A minibinder against a Bacillales DNA-binding protein

The surface covered by our binder was a mostly helical patch on a DNA-binding protein from Bacillales, with nonpolar side chains and histidines in the middle and charged residues around the rim. A 92-residue minibinder lay across it, presenting one face of a beta sheet.

The target sequence: MHKNLRAEMARNGVTMENVSKLLGVRLATVSDKVNGKYRFYYDEAHTIKHHFFPECSIEYLFATEKVQSEEVERNVATAQS

The starting binder: SLTVIIIVDDNTATVVLRGPNATAVIFVTEEQSERIIEEAKELGELVSVFEFPNLRIYIFRLTDENGETYLLPISARPEGDRVRMFFYLRRQ

Predicted starting complex, target first:
């Protein structure tokens, strides 16, 4: 599951249908991808990021639990300076 | 293959692109942004428009000489007295 993507979609009022039409894929497929059942292709992730969430990084939006944990630890270290 | 182009005026704009995954970003006036969308309507079919408080996205479908289809989402995001327009050409 892409928790950050879902959170930003909810925060910004971006629906699964908006993503479906943006990517040109079926709504059910978008739902499965957002919930982590299938991965987004890189071009799909780039389109979503650049159109809906230009201030968010792809790494943040499409982070898995493992990748997100590493970024949090690095950010905490930076804040100590 | 594709390309696109556009151009516009009242002191420029342009764009261009080329093939799948090509992107472009420009900062234009509100009037230029509206003309860019009108030019895009002559290049392809407008199939969807999303409106958000500070963002509008126009999705065009284009067809090349071989009958292959593409999506060209164009987002327009107001930034001060300009509009940030982002283009991302995708193979359908």

No affinity was measured here; every structure and binding outcome was a computed prediction. A script chose the changes, and each mutant was made from, and compared with, the best binder so far, which we will call the working design.

1. We began with F to Y at position 50 and F to L at position 52, both on the binder's second strand. F50 had rested against target N18, K21 and F52, and the binder's own F52 against target V14 and F52. In simulations of the complex, this mutant was predicted to bind less favorably than the working design. No reliable pose emerged, so we could only suspect that the added hydroxyl or the missing ring disturbed the fit around target F52.

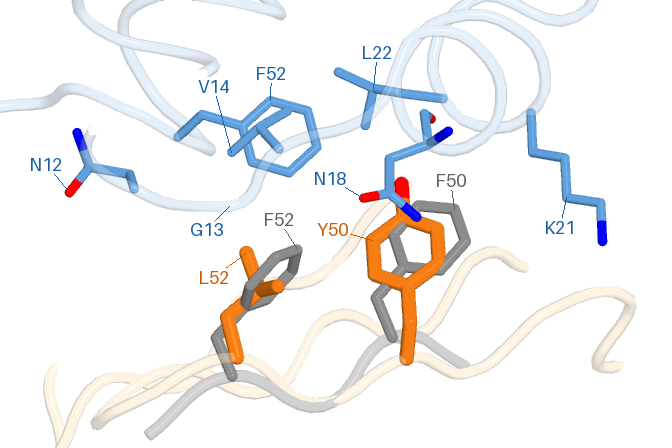
F to Y at position 50 and F to L at position 52, overlaid on the earlier pose near target V14, N18, K21 and F52, with old side chains gray, new ones orange and target residues blue. Throughout, dashed lines are the polar contacts of just the one model drawn; the discussion ignores those that don't recur across predictions.

2. Next came S to W at position 48, where the serine on that same strand had only grazed target K21. The predicted affinity came out about even, and we kept the serine. The tryptophan leaned on K21 and binder R77 gained a hydrogen bond to the backbone of target F52, but binder I59 and R90 lost touch with target L22 and T47, respectively. Gains and losses may have cancelled.

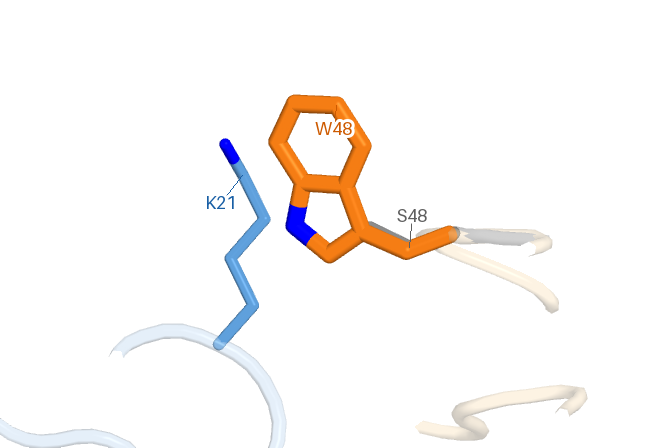
S to W at position 48 beside target K21, with the old binder overlaid on the new pose.

3. This mutant combined V to F at position 49 with P to T at position 73. V49 had made no lasting contact, while P73, on the fourth strand, had sat against target L22 and H51. For predicted binding, the pair was detrimental. Its placement was uncertain; perhaps threonine matched that partly nonpolar spot less well than the compact proline ring.

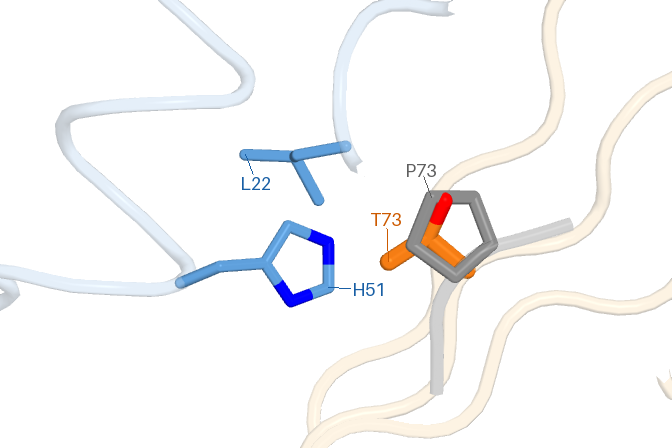
P to T at position 73, with target L22 and H51.

4. We then had S to A at position 75, R to N at position 77 and R to H at position 84. S75 had hydrogen-bonded to target H51, R77 had bonded to its backbone and lain against P54, and R84 had brushed H50. The modelled complex was less favorable than the working design's, and had no dependable arrangement. Alanine lacks a hydroxyl and asparagine lacks arginine's reach, so both bonds to H51 may have been at risk.

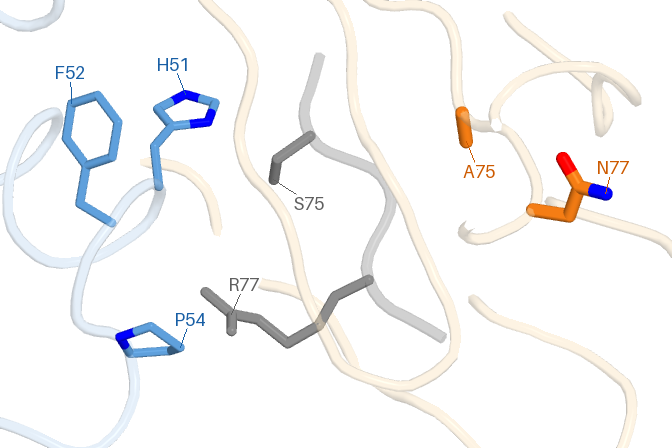
R to N at position 77 and S to A at position 75, overlaid on the earlier pose by target H51, F52 and P54.

5. Here the changes were I to V at position 59, L to F at position 71 and F to L at position 86. I59 had contacted target K21 and L22, L71 had skimmed K21 through G24, and F86 had lain on H50 and H51. Computed affinity fell behind. With no trustworthy pose, one guess was that the smaller side chains at 59 and 86 covered the target less fully.

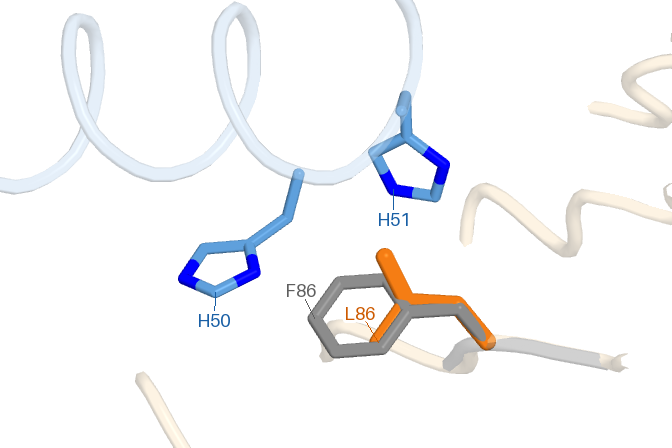
F to L at position 86, overlaid on the earlier pose next to target H50 and H51.

6. Next were P to Y at position 73, S to Q at position 75 and Y to L at position 88. P73 and S75 had both met target H51, while Y88, on the fifth strand, had rested on H46 and T47. Together the changes were detrimental to modelled binding, and the placement was ambiguous. Two larger side chains might have crowded H51.

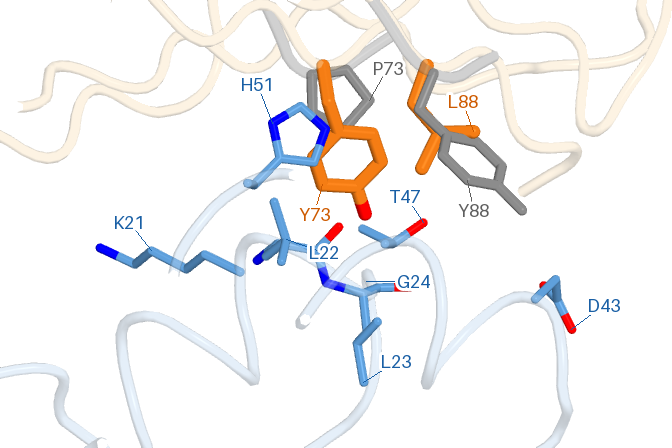
Y to L at position 88 and P to Y at position 73, overlaid on the earlier pose near target L22, T47 and H51.

7. We returned to the second strand for S to D at position 48 and F to Y at position 52, whose original residues had lain near target K21 and against target V14 and F52, respectively. In simulation, the mutant was predicted to bind less favorably and found no well-defined position. A hydroxyl may have been unwelcome beside those nonpolar residues, although the aspartate could also have been responsible.

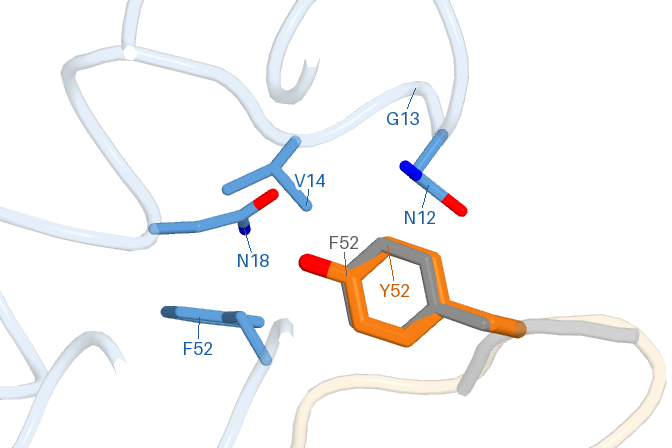
F to Y at position 52, overlaid on the earlier pose by target V14, N18 and F52.

8. This mutant carried S to L at position 75 and Y to F at position 88, replacing the serine bonded to target H51 and the tyrosine on H46 and T47. Its predicted affinity trailed the working design's. The pose was unresolved, but both changes removed a hydroxyl facing a polar helix, and leucine could not have supplied the serine's hydrogen bond.

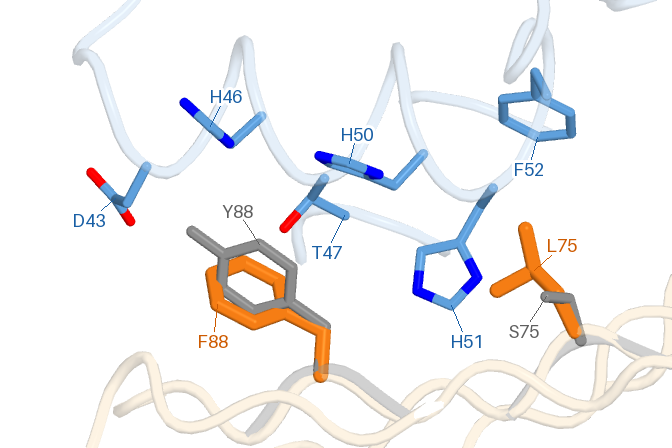
Y to F at position 88 and S to L at position 75, overlaid on the earlier pose along target H46, T47 and H51.

9. Then came E to S at position 31, F to M at position 50 and Y to E at position 88. E31, on the binder's helix, had no steady contact; F50 had touched target N18, K21 and F52, and Y88 had touched H46 and T47. For predicted binding, the combination was greatly beneficial, and it became the working design. E88 hydrogen-bonded to target T47 and H51, while the flexible M50 settled against N18, L22 and F52. Binder F52 also reached target N18, and binder R77 bonded to the backbone of target F52. S31 stayed clear of the target. Better polar pairing and a closer nonpolar fit were both plausible, but this mutant could not separate them.

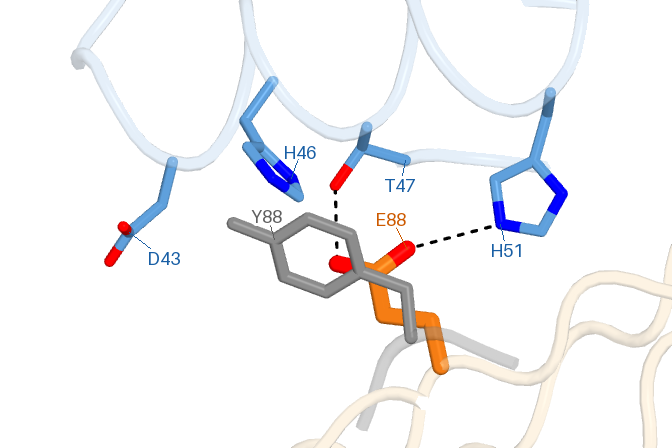
Y to E at position 88, with target D43, H46, T47 and H51.

10. On that background we tried S to A at position 75, R to Q at position 77 and F to R at position 86. The old residues had gripped the target stretch from H50 to P54, with S75 bonded to H51 and R77 to the F52 backbone. The mutant was predicted to bind far less favorably, and it lacked a convincing pose. Weakening several neighboring contacts at once was a likely cause.

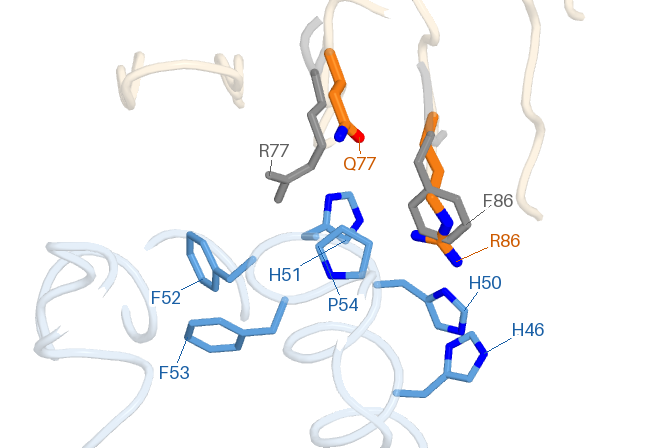
F to R at position 86 and R to Q at position 77, near target H50, H51, F52 and P54.

11. Next was E to F at position 88 alone, where the glutamate had hydrogen-bonded to target T47 and H51. Predicted affinity came out far behind. The ring lay against target D43, H46 and T47 but could make neither bond. This isolated change suggested that polar partners mattered more here than added surface contact.

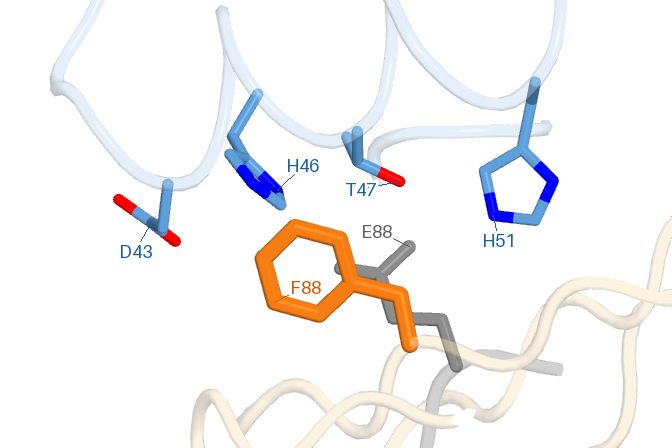
E to F at position 88, with target D43, H46, T47 and H51.

12. We paired I to T at position 57 with R to L at position 84. I57, on the third strand, had pressed against target F52, and R84 had lightly touched H50 and P54. The pair was strongly detrimental to computed binding. T57 bonded to the backbone of target H51 but no longer covered F52, and L84 made no steady contact. Binder M50 traded target L22 for K21, while binder R77 swapped its F52 backbone bond for a salt bridge with target E55. The new polar contacts apparently did not repay the lost ones.

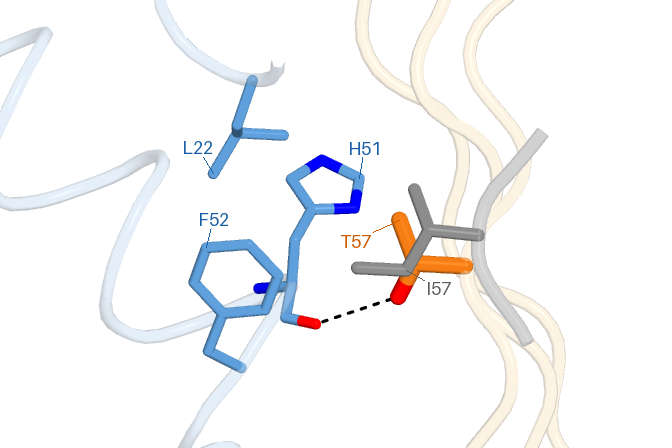
I to T at position 57, with target L22, H51 and F52.

13. Now came M to V at position 50 and R to E at position 84, the methionine having spanned target N18, L22 and F52 and the arginine having sat at the rim. In simulations, predicted binding was much less favorable, with no credible pose. Valine may have been too short to span that gap, though the charge reversal could also have contributed.

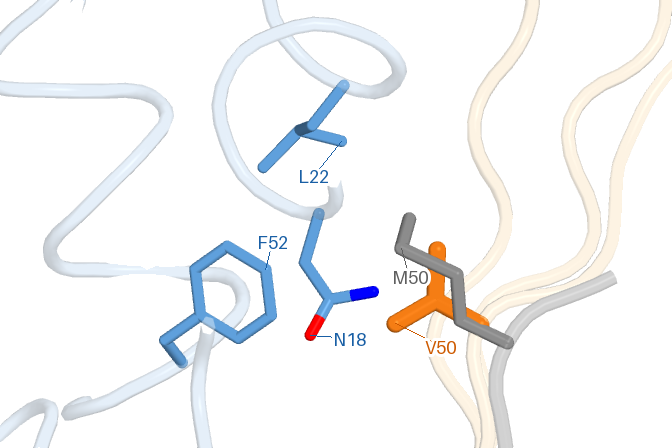
M to V at position 50, overlaid on the earlier pose among target N18, L22 and F52.

14. This mutant had L to A at position 55 and S to I at position 75. L55 had leaned on target F52, and S75 had bonded to H51. Its computed affinity lagged far behind, and its placement remained unclear. Alanine presumably left F52 less covered, while isoleucine added bulk with no means of bonding to the histidine.

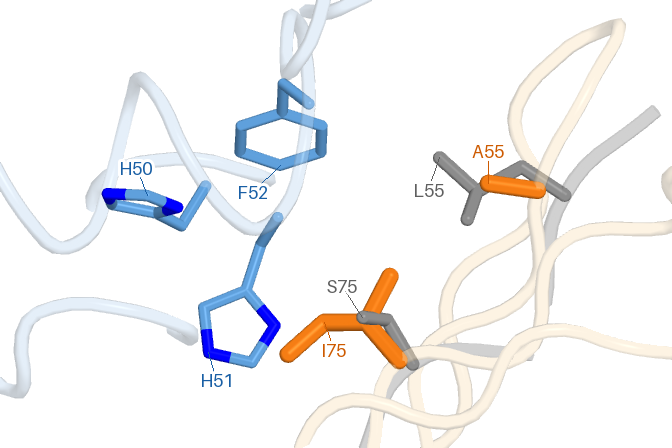
S to I at position 75 and L to A at position 55, overlaid on the earlier pose by target H50, H51 and F52.

15. We next saw I to R at position 59, where isoleucine had rested on target K21 and L22. For predicted binding, this was highly detrimental. The arginine stayed against K21 and bonded to its backbone, but left L22. Putting a positive charge beside a lysine, in place of a nonpolar group, probably cost more than the bond returned.

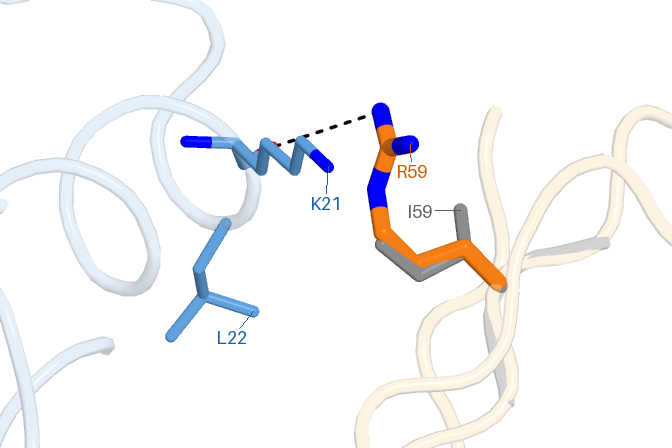
I to R at position 59 near target K21 and L22, with the old binder overlaid on the new pose.

16. Then came I to E at position 7, a loop residue with no sustained target contact. In simulations, this mutant was predicted to bind more favorably, and we carried it forward. The glutamate made no steady contact either, so the interface did not explain the gain.

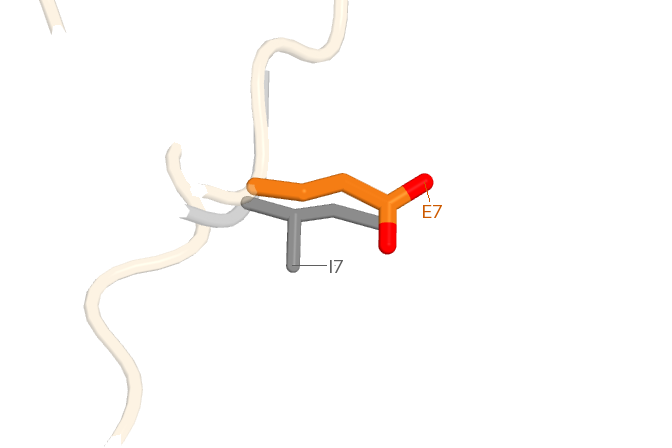
I to E at position 7, with no target residue close enough to be drawn.

17. On the fourth strand we had L to S at position 71 and E to R at position 79. L71 had only skimmed target K21, L22 and G24, and E79 had no regular partner. Predicted affinity came out ahead, making this the working design. R79 formed a salt bridge with target E55, while S71 had no steady contact. Binder R90 picked up contact with target L23, including a backbone hydrogen bond, and binder I59 lost L22. Complementing the charge of E55 was an appealing explanation, but neither change was tested alone.

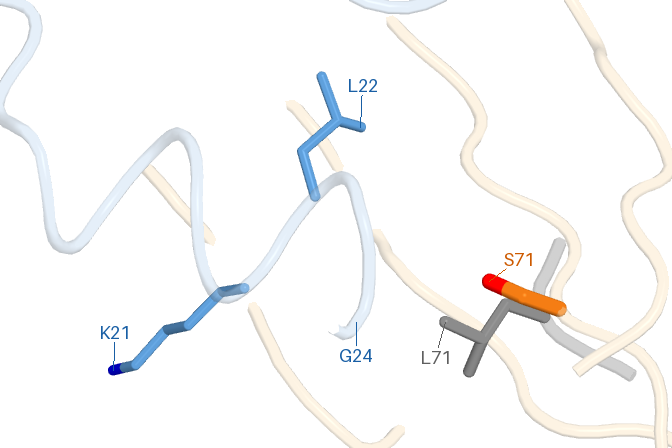
L to S at position 71, with target K21, L22 and G24.

18. Next was I to E at position 57, replacing the isoleucine against target F52. Modelled binding suffered greatly. The glutamate touched target H51 and F52 and bonded to H51, but the binder shifted: S75 lost its own bond to H51, and R90 left target L23 for the backbone of L22. As with threonine, a polar group seemed ill suited to this spot beside an aromatic ring.

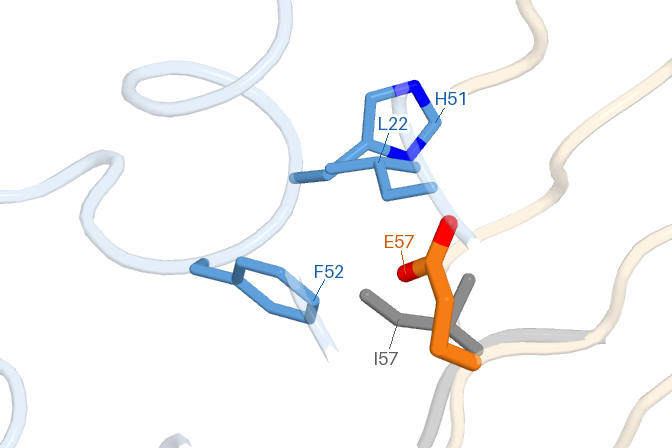
I to E at position 57 near target L22, H51 and F52, with the old binder overlaid on the new pose.

19. This mutant joined N to D at position 21 with R to Y at position 90. Binder N21 had no steady contact, whereas R90 had formed a salt bridge with target D43, bonded to T47 and the L23 backbone, and lain against L23. In the simulated complex, the mutant was predicted to bind far less favorably. Y90 bonded to the backbones of target L22 and L23, and D21 stayed out of contact. Losing the links to D43 and T47 was the likelier cause, though the aspartate could not be excluded.

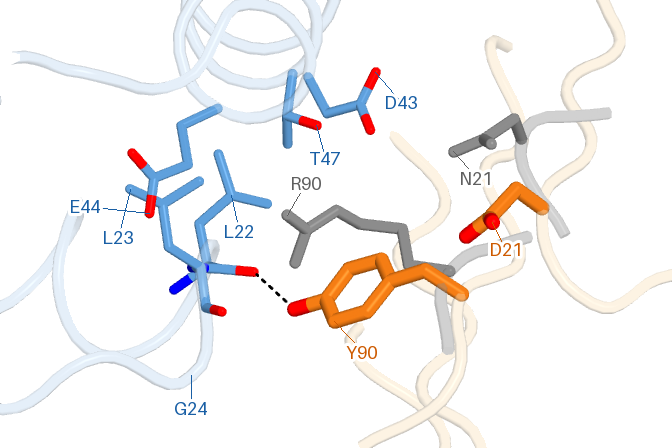
R to Y at position 90 and N to D at position 21, with target L22, L23, D43 and T47.

The best design overall was therefore mutant 17, with a confidently modelled interface and predicted binding far better than at the start. It carried I to E at position 7, E to S at position 31, F to M at position 50, L to S at position 71, E to R at position 79 and Y to E at position 88.

The final binder: SLTVIIEVDDNTATVVLRGPNATAVIFVTESQSERIIEEAKELGELVSVMEFPNLRIYIFRLTDENGETYSLPISARPRGDRVRMFFELRRQ

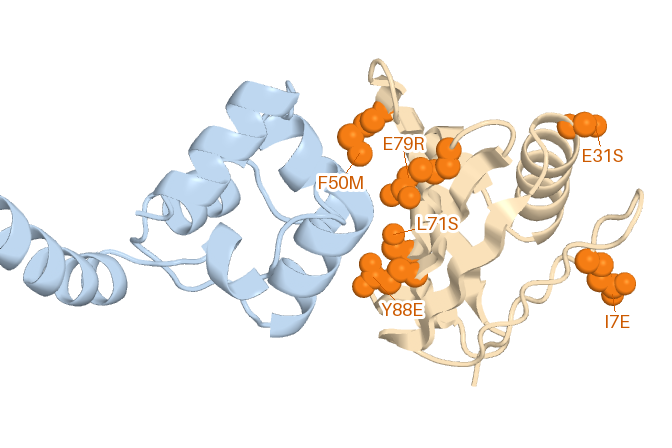
The whole final complex, with the target pale blue, the binder pale orange and side chains that differ from the start as orange spheres.

So what did this target want? The predictions favored nonpolar cover over target V14, L22 and F52 and alongside K21, supplied by binder M50, F52, L55, I57, I59 and P73. Around target H51 they favored a small hydrogen-bonding serine at 75, an aromatic ring at 86, and a glutamate at 88 that also reached T47. At the edges they favored arginines: 77 for the target backbone at H51 and F52, 79 for E55, and 90 for D43, T47 and L23. Many of these preferences rested on grouped changes. The clearest things to avoid, each tested alone, were phenylalanine at 88, arginine at 59 and glutamate at 57. Shrinking the nonpolar side chains or replacing S75 also accompanied poorer predictions, and a new hydrogen bond was no guarantee of improvement when it disturbed the contacts around it.